The target is a YozE SAM-like domain-containing protein from Lactobacillus: MSFYEWVNTLEPLNTPEGDLVEDIQRDSNFPVEIDSWVALSTYLPDDDLIQEPAKNLFDAYLEQTQHHTE

The starting binder is a nanobody: DVQLVESGGGLVQPGGSLRLSCAASGFTFSKYYMGWFRQAPGKEREFIGAIRWNSDTTYYEVSEKGRFTISRDNSKNTLYLQMNSLRPEDTAVYYCAAFRLFYRYRDPDYWGQGTLVTVSS

The two are predicted to dock like this:
């Protein structure tokens, strides 16, 4: 499951990460092939207000989708 | 036809307060982030902060540390900026802006024409 697909399964919570989730869901130009933190971080502005919740969101993605191969 | 019209600018003494308003029309106000920017003479336009459409979430540029408060009233399609403890360095043209995605705040969809705030003794 891609990061974009995973984000589109989420209900946006009233948190900085949830606000980012909703923004990604509303972004018709979001690069659907993003598959790394570096790619996501490069697409988003270099601003701590955005980068910090983005890192938290991407870490949650990896934790929830990349753990099945223990 | 989209319009953003700022008002409330003027001359104020250091330490004073002003409340700016931005009246919006021509788009669905409740589906947009609204933000404030300013441009001092000879400087680049800088971001002050923004408020999400649900009005409970606000984002501020770190340098504005609690002197400025952004609010909105979706029933009146109006954005506000409360500025307290004003300093001469706050002298600038203040602009309101509208954008759909917070992470695109550097490229807003709509801009106001600006209102001048002068802080001087």
């Amino acid at each position: 499951m891609s990061f974009y697909e995973w984000v589109n399964t989420l209900e946006p919570l009233n948190t900085p990460e949830g606000d980012l989730v909703e923004d990604i869901q509303r972004d018709s130009n979001f690069p659907v092939e993003i598959d790394s933190w570096v790619a996501l971080s490069t697409y988003l502005p270099d601003d701590d207000l955005i980068q910090e919740p983005a890192k938290n969101l991407f870490d949650a993605y990896l934790e929830q989708t990349q753990h099945h191969t223990e | 036809d989209v319009q953003l019209v700022e008002s409330g600018g003027g001359l104020v003494q250091p330490g004073g307060s002003l409340r700016l308003s931005c009246a919006a029309s021509g788009f669905t106000f409740s589906k947009y982030y609204m933000g404030w920017f300013r441009q001092a003479p000879g400087k680049e336009r800088e971001f002050i902060g923004a408020i999400r459409w649900n009005s409970d979430t606000t984002y501020y540029e770190v340098s504005e540390k609690g002197r400025f408060t952004i609010s909105r009233d979706n029933s009146k399609n109006t954005l506000y900026l409360q500025m307290n403890s004003l300093r001469p360095e706050d002298t600038a043209v203040y602009y309101c802006a509208a954008f759909r995605l917070f992470y695109r705040y550097r490229d807003p969809d709509y801009w106001g024409q600006g209102t001048l705030v002068t802080v001087s003794s």

The target's site is largely acidic. Asp19, Glu22 and Asp23 share a helix with Arg26, flanked by loop residues Asn14 and Asp27. Nearby, Asp47 lies among the target's nonpolar Leu44, Pro45, Leu49 and Ile50.

All structures and binding outcomes here come from computation rather than experiment. Numbering is sequential along each chain, with no antibody scheme. Each variant mutates the binder and is compared with the working design, the best so far, which is replaced only when a variant improves on it.

Is binding impaired by Tyr33 to Trp with Phe102 to Tyr?

Result: Yes, predicted binding is impaired. In CDR1, Trp33 rests against target Asp19 and gives up tyrosine's hydrogen bond to target Asp23. In CDR3, Tyr102 keeps contact with target Ile50 but loses Leu49. Either mutation could be responsible.

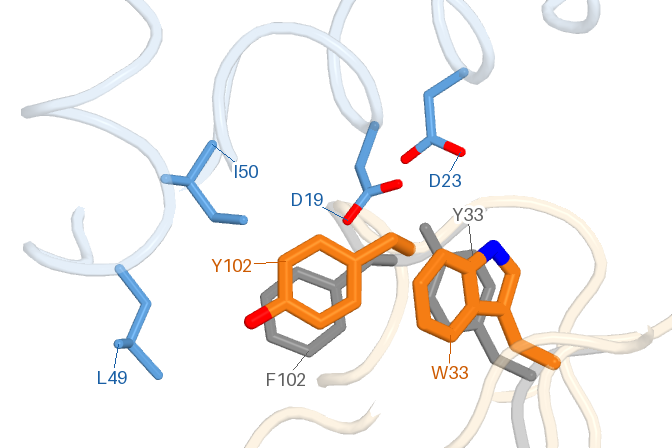
Phe102 to Tyr and Tyr33 to Trp, with old side chains gray, new ones orange, and target Asp19, Asp23, Leu49 and Ile50 blue. Here and below, any dashes link polar atoms that lie close in one sampled model; the text counts only contacts that most of the models share.

Does Phe102 to Leu make this a better or a worse binder?

Result: A worse binder, as modelled. Leucine retains the backbone hydrogen bond to target Asp23 and contact with target Ile50, but no longer reaches Leu49. Binder Tyr33 and Tyr105 also lose packing, suggesting a looser fit in this setting.

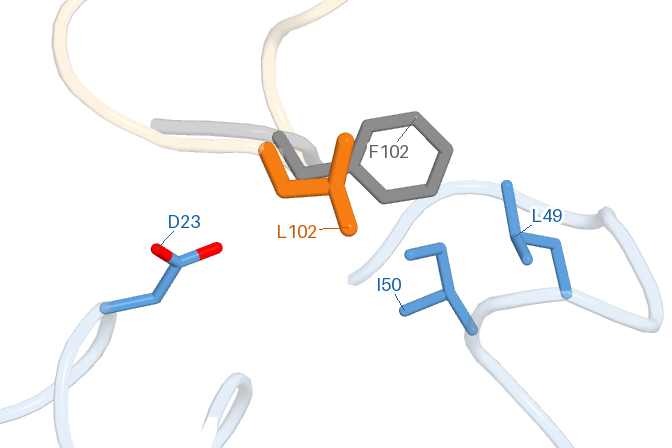
Phe102 to Leu beside target Asp23, Leu49 and Ile50.

Do Arg100 to Lys and Leu101 to Ser strengthen or weaken the complex?

Result: They are predicted to weaken it. In CDR3, Lys100 avoids arginine's close approach to the positive target Arg26. Ser101 hydrogen bonds to the backbone of target Asp23 but loses leucine's packing against Arg26 and Asp27, which may outweigh both gains.

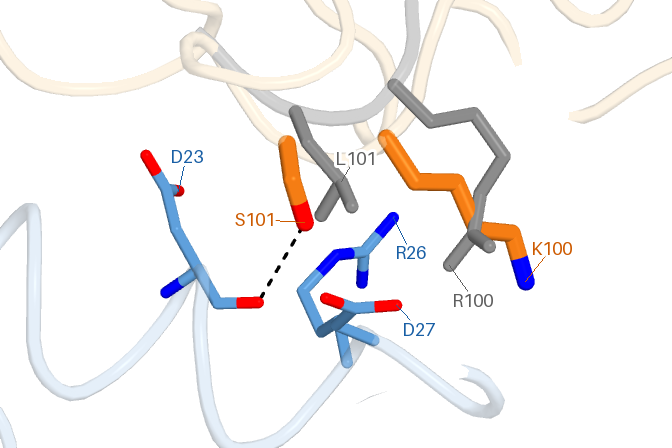
Leu101 to Ser and Arg100 to Lys near target Asp23, Arg26 and Asp27.

Put plainly, does Trp53 to Gln help or harm binding?

Result: It harms predicted binding. This CDR2 tryptophan lies against target Glu22 and Arg26, whereas glutamine only grazes Glu22. Binder Tyr33 also loses its hold on target Asp23, so the broad ring may support neighbouring contacts too.

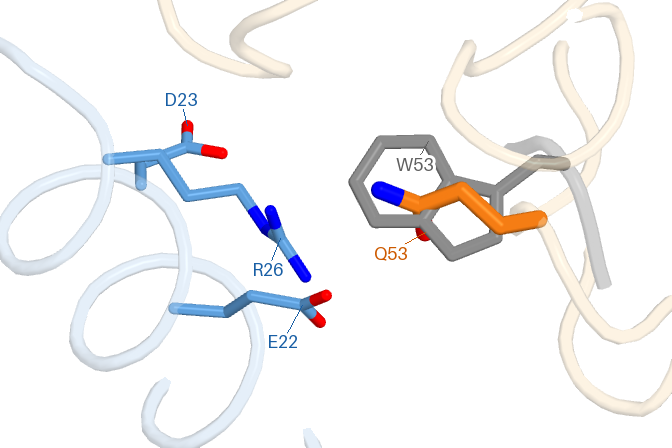
Trp53 to Gln with target Glu22, Asp23 and Arg26.

Is binding impaired by Thr58 to Val with Arg100 to Lys?

Result: Not at all; predicted binding is enhanced, and both mutations enter the working design. Position 58 in CDR2 makes no lasting target contact before or after. Lys100 keeps the backbone hydrogen bond to target Arg26 without crowding its positive charge. Reduced repulsion is a plausible reason, though neither mutation is tested alone.

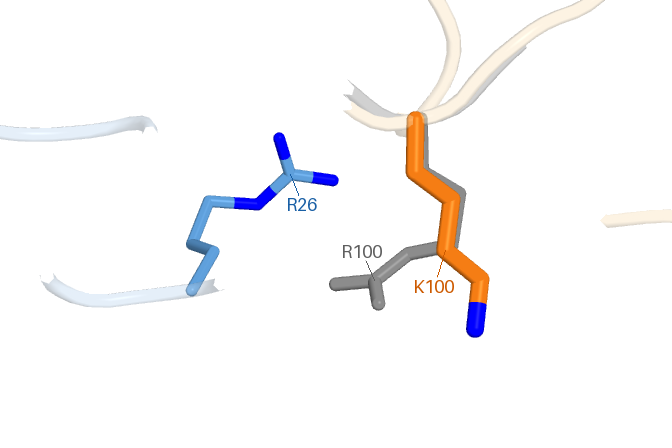
Arg100 to Lys beside target Arg26.

Could you assess whether Leu101 to Asp makes a better or a worse binder?

Result: A far worse binder, by prediction. Packing against target Arg26 and Asp27 disappears, as does the backbone hydrogen bond from binder Lys100. The new carboxylate is probably repelled by target Asp23 and Asp27.

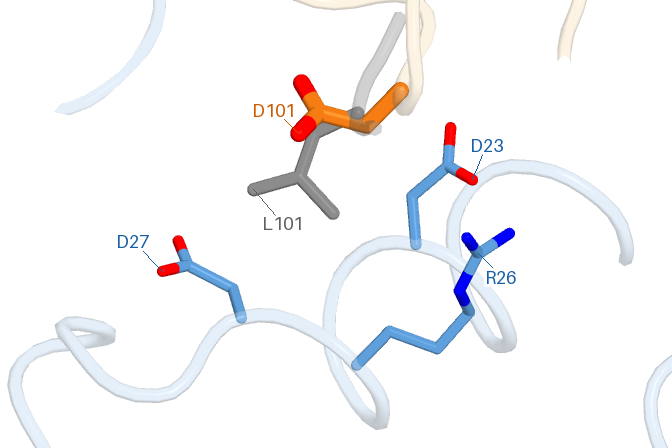
Leu101 to Asp among target Asp23, Arg26 and Asp27.

Do Thr57 to Ser and Phe102 to Lys strengthen or weaken the complex?

Result: Neither; computed binding is about the same, and the working design stays. In CDR2, Ser57 loses the hydrogen bond to target Asn14. Lys102 trades target Leu49 and Ile50 for a salt bridge with Asp19, while binder Tyr33 lets go of target Asp23. Gains and losses may cancel.

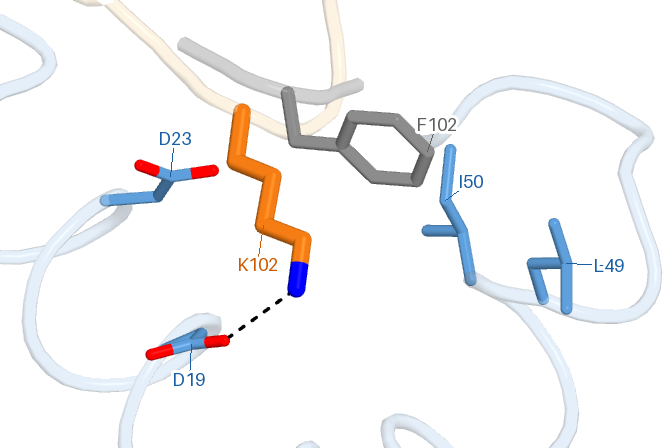
Phe102 to Lys with target Asp19, Asp23, Leu49 and Ile50.

Can you tell me plainly whether Tyr33 to Asn with Tyr105 to Lys helps or harms?

Result: The pair greatly harms predicted binding. Asn33 loses the hydrogen bond and packing with target Asp23. In CDR3, Lys105 forms a salt bridge with target Asp47 but gives up the ring's contact with Asp47 and Ile50. The added charge apparently cannot make up for both tyrosines.

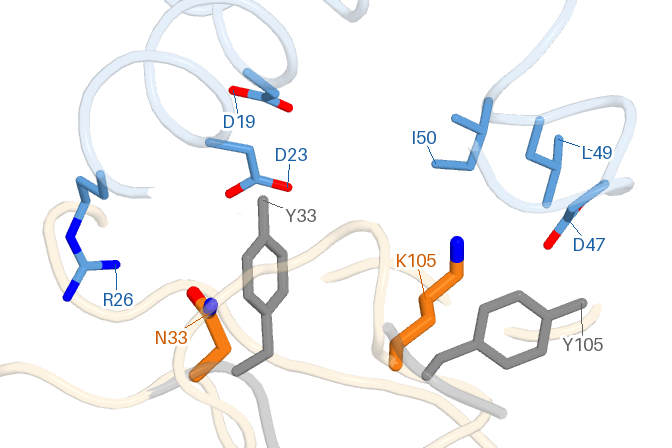
Tyr105 to Lys and Tyr33 to Asn near target Asp23, Arg26, Asp47 and Ile50.

Is binding impaired by Tyr103 to Phe?

Result: Yes, in the model it is impaired. This CDR3 ring still nestles among target Leu20, Tyr43, Leu44, Pro45 and Ile50, but without the hydroxyl it cannot hydrogen bond to target Asp27. That bond is the likely difference.

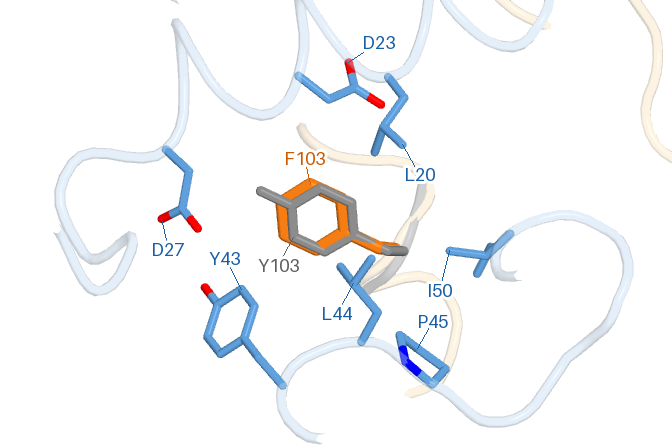
Tyr103 to Phe among target Leu20, Asp23, Asp27, Tyr43, Leu44, Pro45 and Ile50.

With Val58 and Lys100 in place, does Phe102 to Leu make a better or a worse binder?

Result: A better binder, as predicted, and Leu102 joins the working design. Leucine again keeps target Asp23 and Ile50 and loses Leu49. This time binder Tyr33 retains its packing, and binder Tyr59 gains packing against target Asp19. The surrounding sequence seems to matter, though the contacts do not fully explain the reversal.

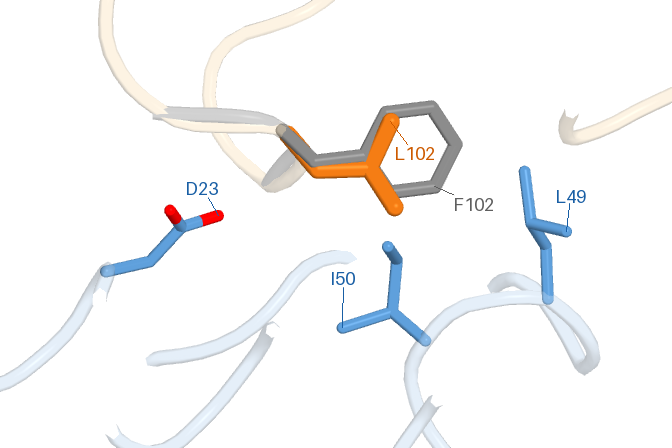
Phe102 to Leu with target Asp23, Leu49 and Ile50.

Does Tyr105 to His strengthen or weaken the complex?

Result: It weakens the modelled complex. Histidine preserves the hydrogen bond to target Asp47 but loses contact with target Pro45, suggesting that the larger ring contributes. Binder Thr57 also loses its bond to target Asn14.

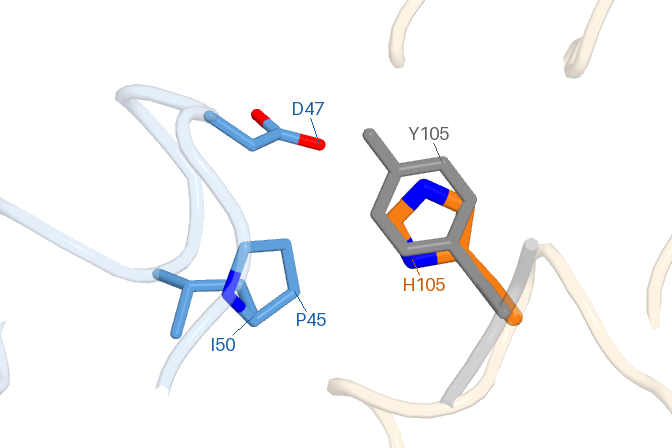
Tyr105 to His beside target Pro45, Asp47 and Ile50.

In plain terms, do Leu101 to Ala and Tyr105 to Arg help or harm binding?

Result: They are expected to harm it. Ala101 falls short of target Arg26 and Asp27, and Arg105 loses target Pro45. New salt bridges, from binder Arg105 to target Asp47 and binder Arg104 to target Asp27, seem not to repay the lost packing.

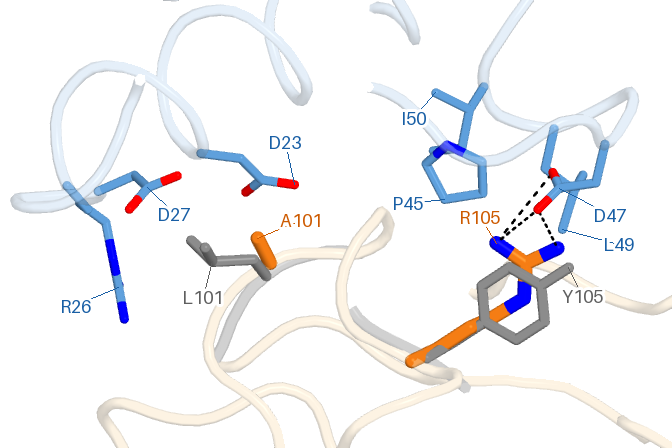
Tyr105 to Arg and Leu101 to Ala near target Asp23, Arg26, Asp27, Pro45 and Asp47.

Is binding impaired by Arg52 to Asn?

Result: Yes, predicted binding is severely impaired. From CDR2, Arg52 forms salt bridges with target Asp19, Glu22 and Asp23. The shorter, neutral asparagine offers only a hydrogen bond to Asp19, so this acidic cluster appears to need a long, positive partner.

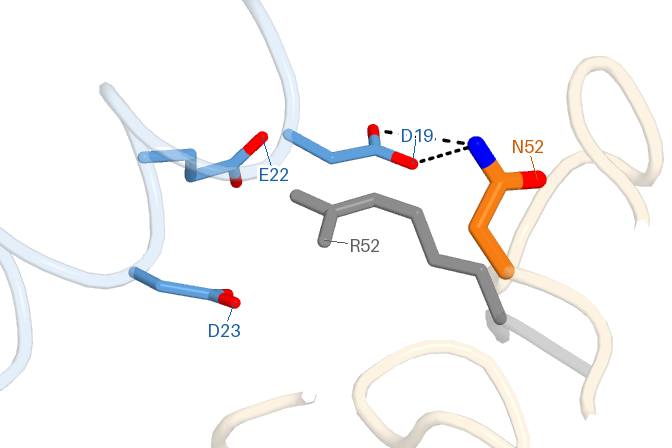
Arg52 to Asn facing target Asp19, Glu22 and Asp23.

Would Tyr103 to Leu make this a better or a worse binder?

Result: A far worse binder, by computation. Tyr103 fills a largely nonpolar patch and hydrogen bonds to target Asp27. The leucine variant cannot be placed reliably on the target, so its contacts are unknown, but the ring may serve as an anchor.

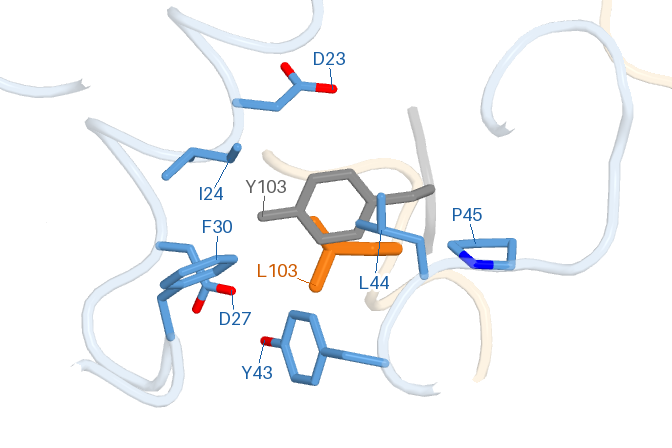
Tyr103 to Leu with target Asp23, Ile24, Asp27, Phe30, Tyr43, Leu44 and Pro45.

Do Tyr33 to Phe and Tyr59 to Arg strengthen or weaken the complex?

Result: They greatly weaken it in the prediction. Phe33 cannot hydrogen bond to target Asp23, and binder Arg52 loses its salt bridge there. In CDR2, Arg59 bonds to target Asn14 and pairs with Asp19 but gives up packing against Asp19 and Leu49. The two effects cannot be separated.

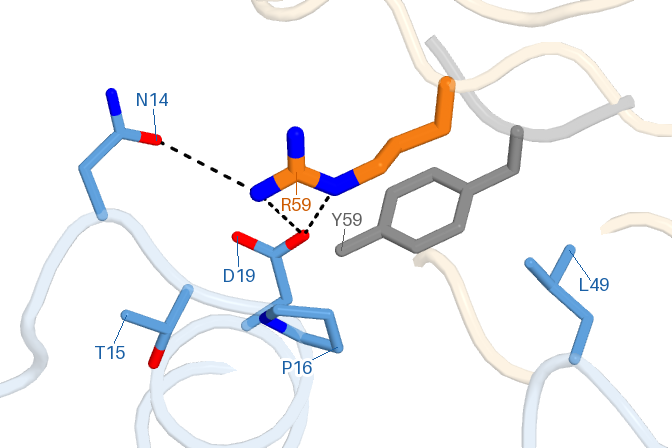
Tyr59 to Arg near target Asn14, Thr15, Pro16, Asp19 and Leu49.

Plainly, do Tyr59 to Leu and Arg106 to Gly help or harm binding?

Result: They sharply harm predicted binding. Leu59 loses the hydrogen bond to target Asp19 and scarcely reaches Leu49, while binder Arg52 again loses target Asp23. Arg106 in CDR3 only brushes the target, though glycine could loosen that loop.

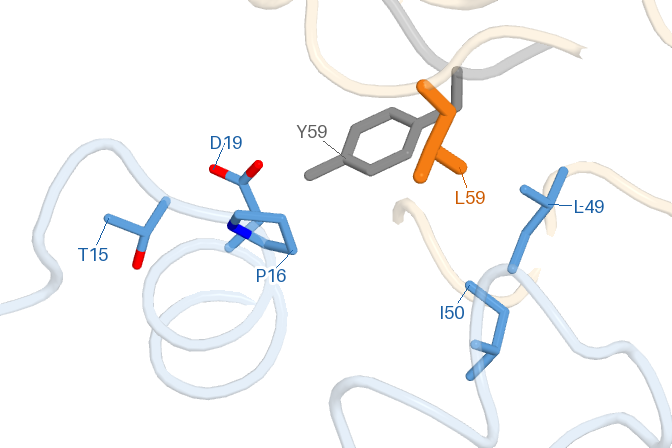
Tyr59 to Leu near target Thr15, Pro16, Asp19, Leu49 and Ile50.

Is binding impaired by Thr57 to Arg with Leu101 to Phe?

Result: Not at all; predicted binding is enhanced, and both enter the working design. Where threonine only hydrogen bonds to target Asn14, Arg57 also bonds to that residue's backbone, lies along target Thr15 and Pro16, and forms a salt bridge with Asp19. Phe101 covers target Asp23, Arg26 and Asp27 as leucine does. Arginine adds more visible contacts, but either mutation may contribute.

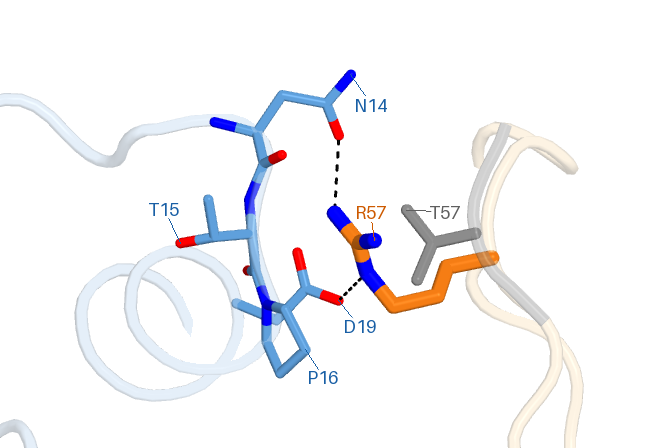
Thr57 to Arg beside target Asn14, Thr15, Pro16 and Asp19.

Do Tyr59 to Phe and Tyr105 to Trp make a better or a worse binder?

Result: A far worse binder, as modelled. Phe59 still touches target Leu49 but loses the hydrogen bond to Asp19. Trp105 still touches target Asp47 but loses the hydrogen bond there and the contact with Pro45. Aromatic bulk alone seems insufficient in at least one of these places.

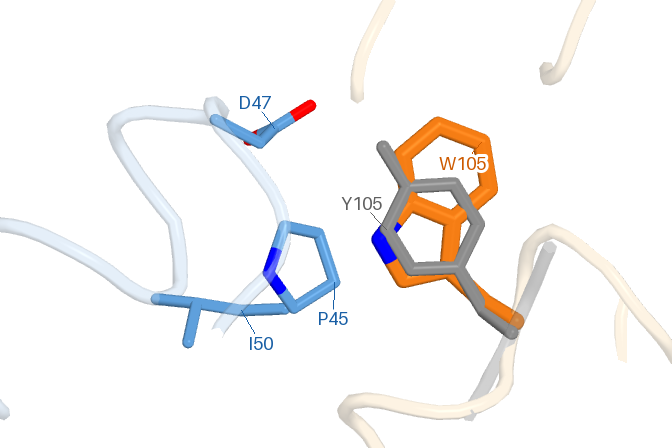
Tyr105 to Trp with target Pro45, Asp47 and Ile50.

The best design carries Thr57 to Arg, Thr58 to Val, Arg100 to Lys, Leu101 to Phe and Phe102 to Leu. It is predicted to bind far better than the start, with a confidently modelled interface.

Its sequence is: DVQLVESGGGLVQPGGSLRLSCAASGFTFSKYYMGWFRQAPGKEREFIGAIRWNSDRVYYEVSEKGRFTISRDNSKNTLYLQMNSLRPEDTAVYYCAAFKFLYRYRDPDYWGQGTLVTVSS

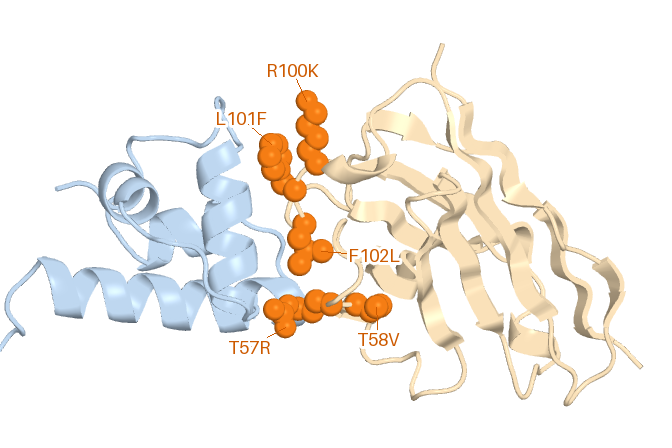
The whole final complex, with the target pale blue, the binder pale orange, and side chains that differ from the start as orange spheres.

What does this target want from a binder?

The predictions favor long positive side chains facing the acidic helix, with Arg52 and probably Arg57 filling that role. They favor Tyr103 as an anchor that both packs and bonds to target Asp27. Binder Tyr33, Tyr59 and Tyr105 similarly combine packing with hydrogen bonds to target Asp23, Asp19 and Asp47, respectively, although most evidence for them comes from paired mutations.

They also favor broad surfaces near target Arg26: tryptophan at binder position 53, and leucine or phenylalanine at 101. Lysine may suit binder position 100 better than arginine, while the choice at 102 depends on the surrounding sequence. The predictions weigh against small or acidic residues at 101, against stripping hydroxyls from interface tyrosines, and against trading those tyrosines for positive charges simply because the target is acidic.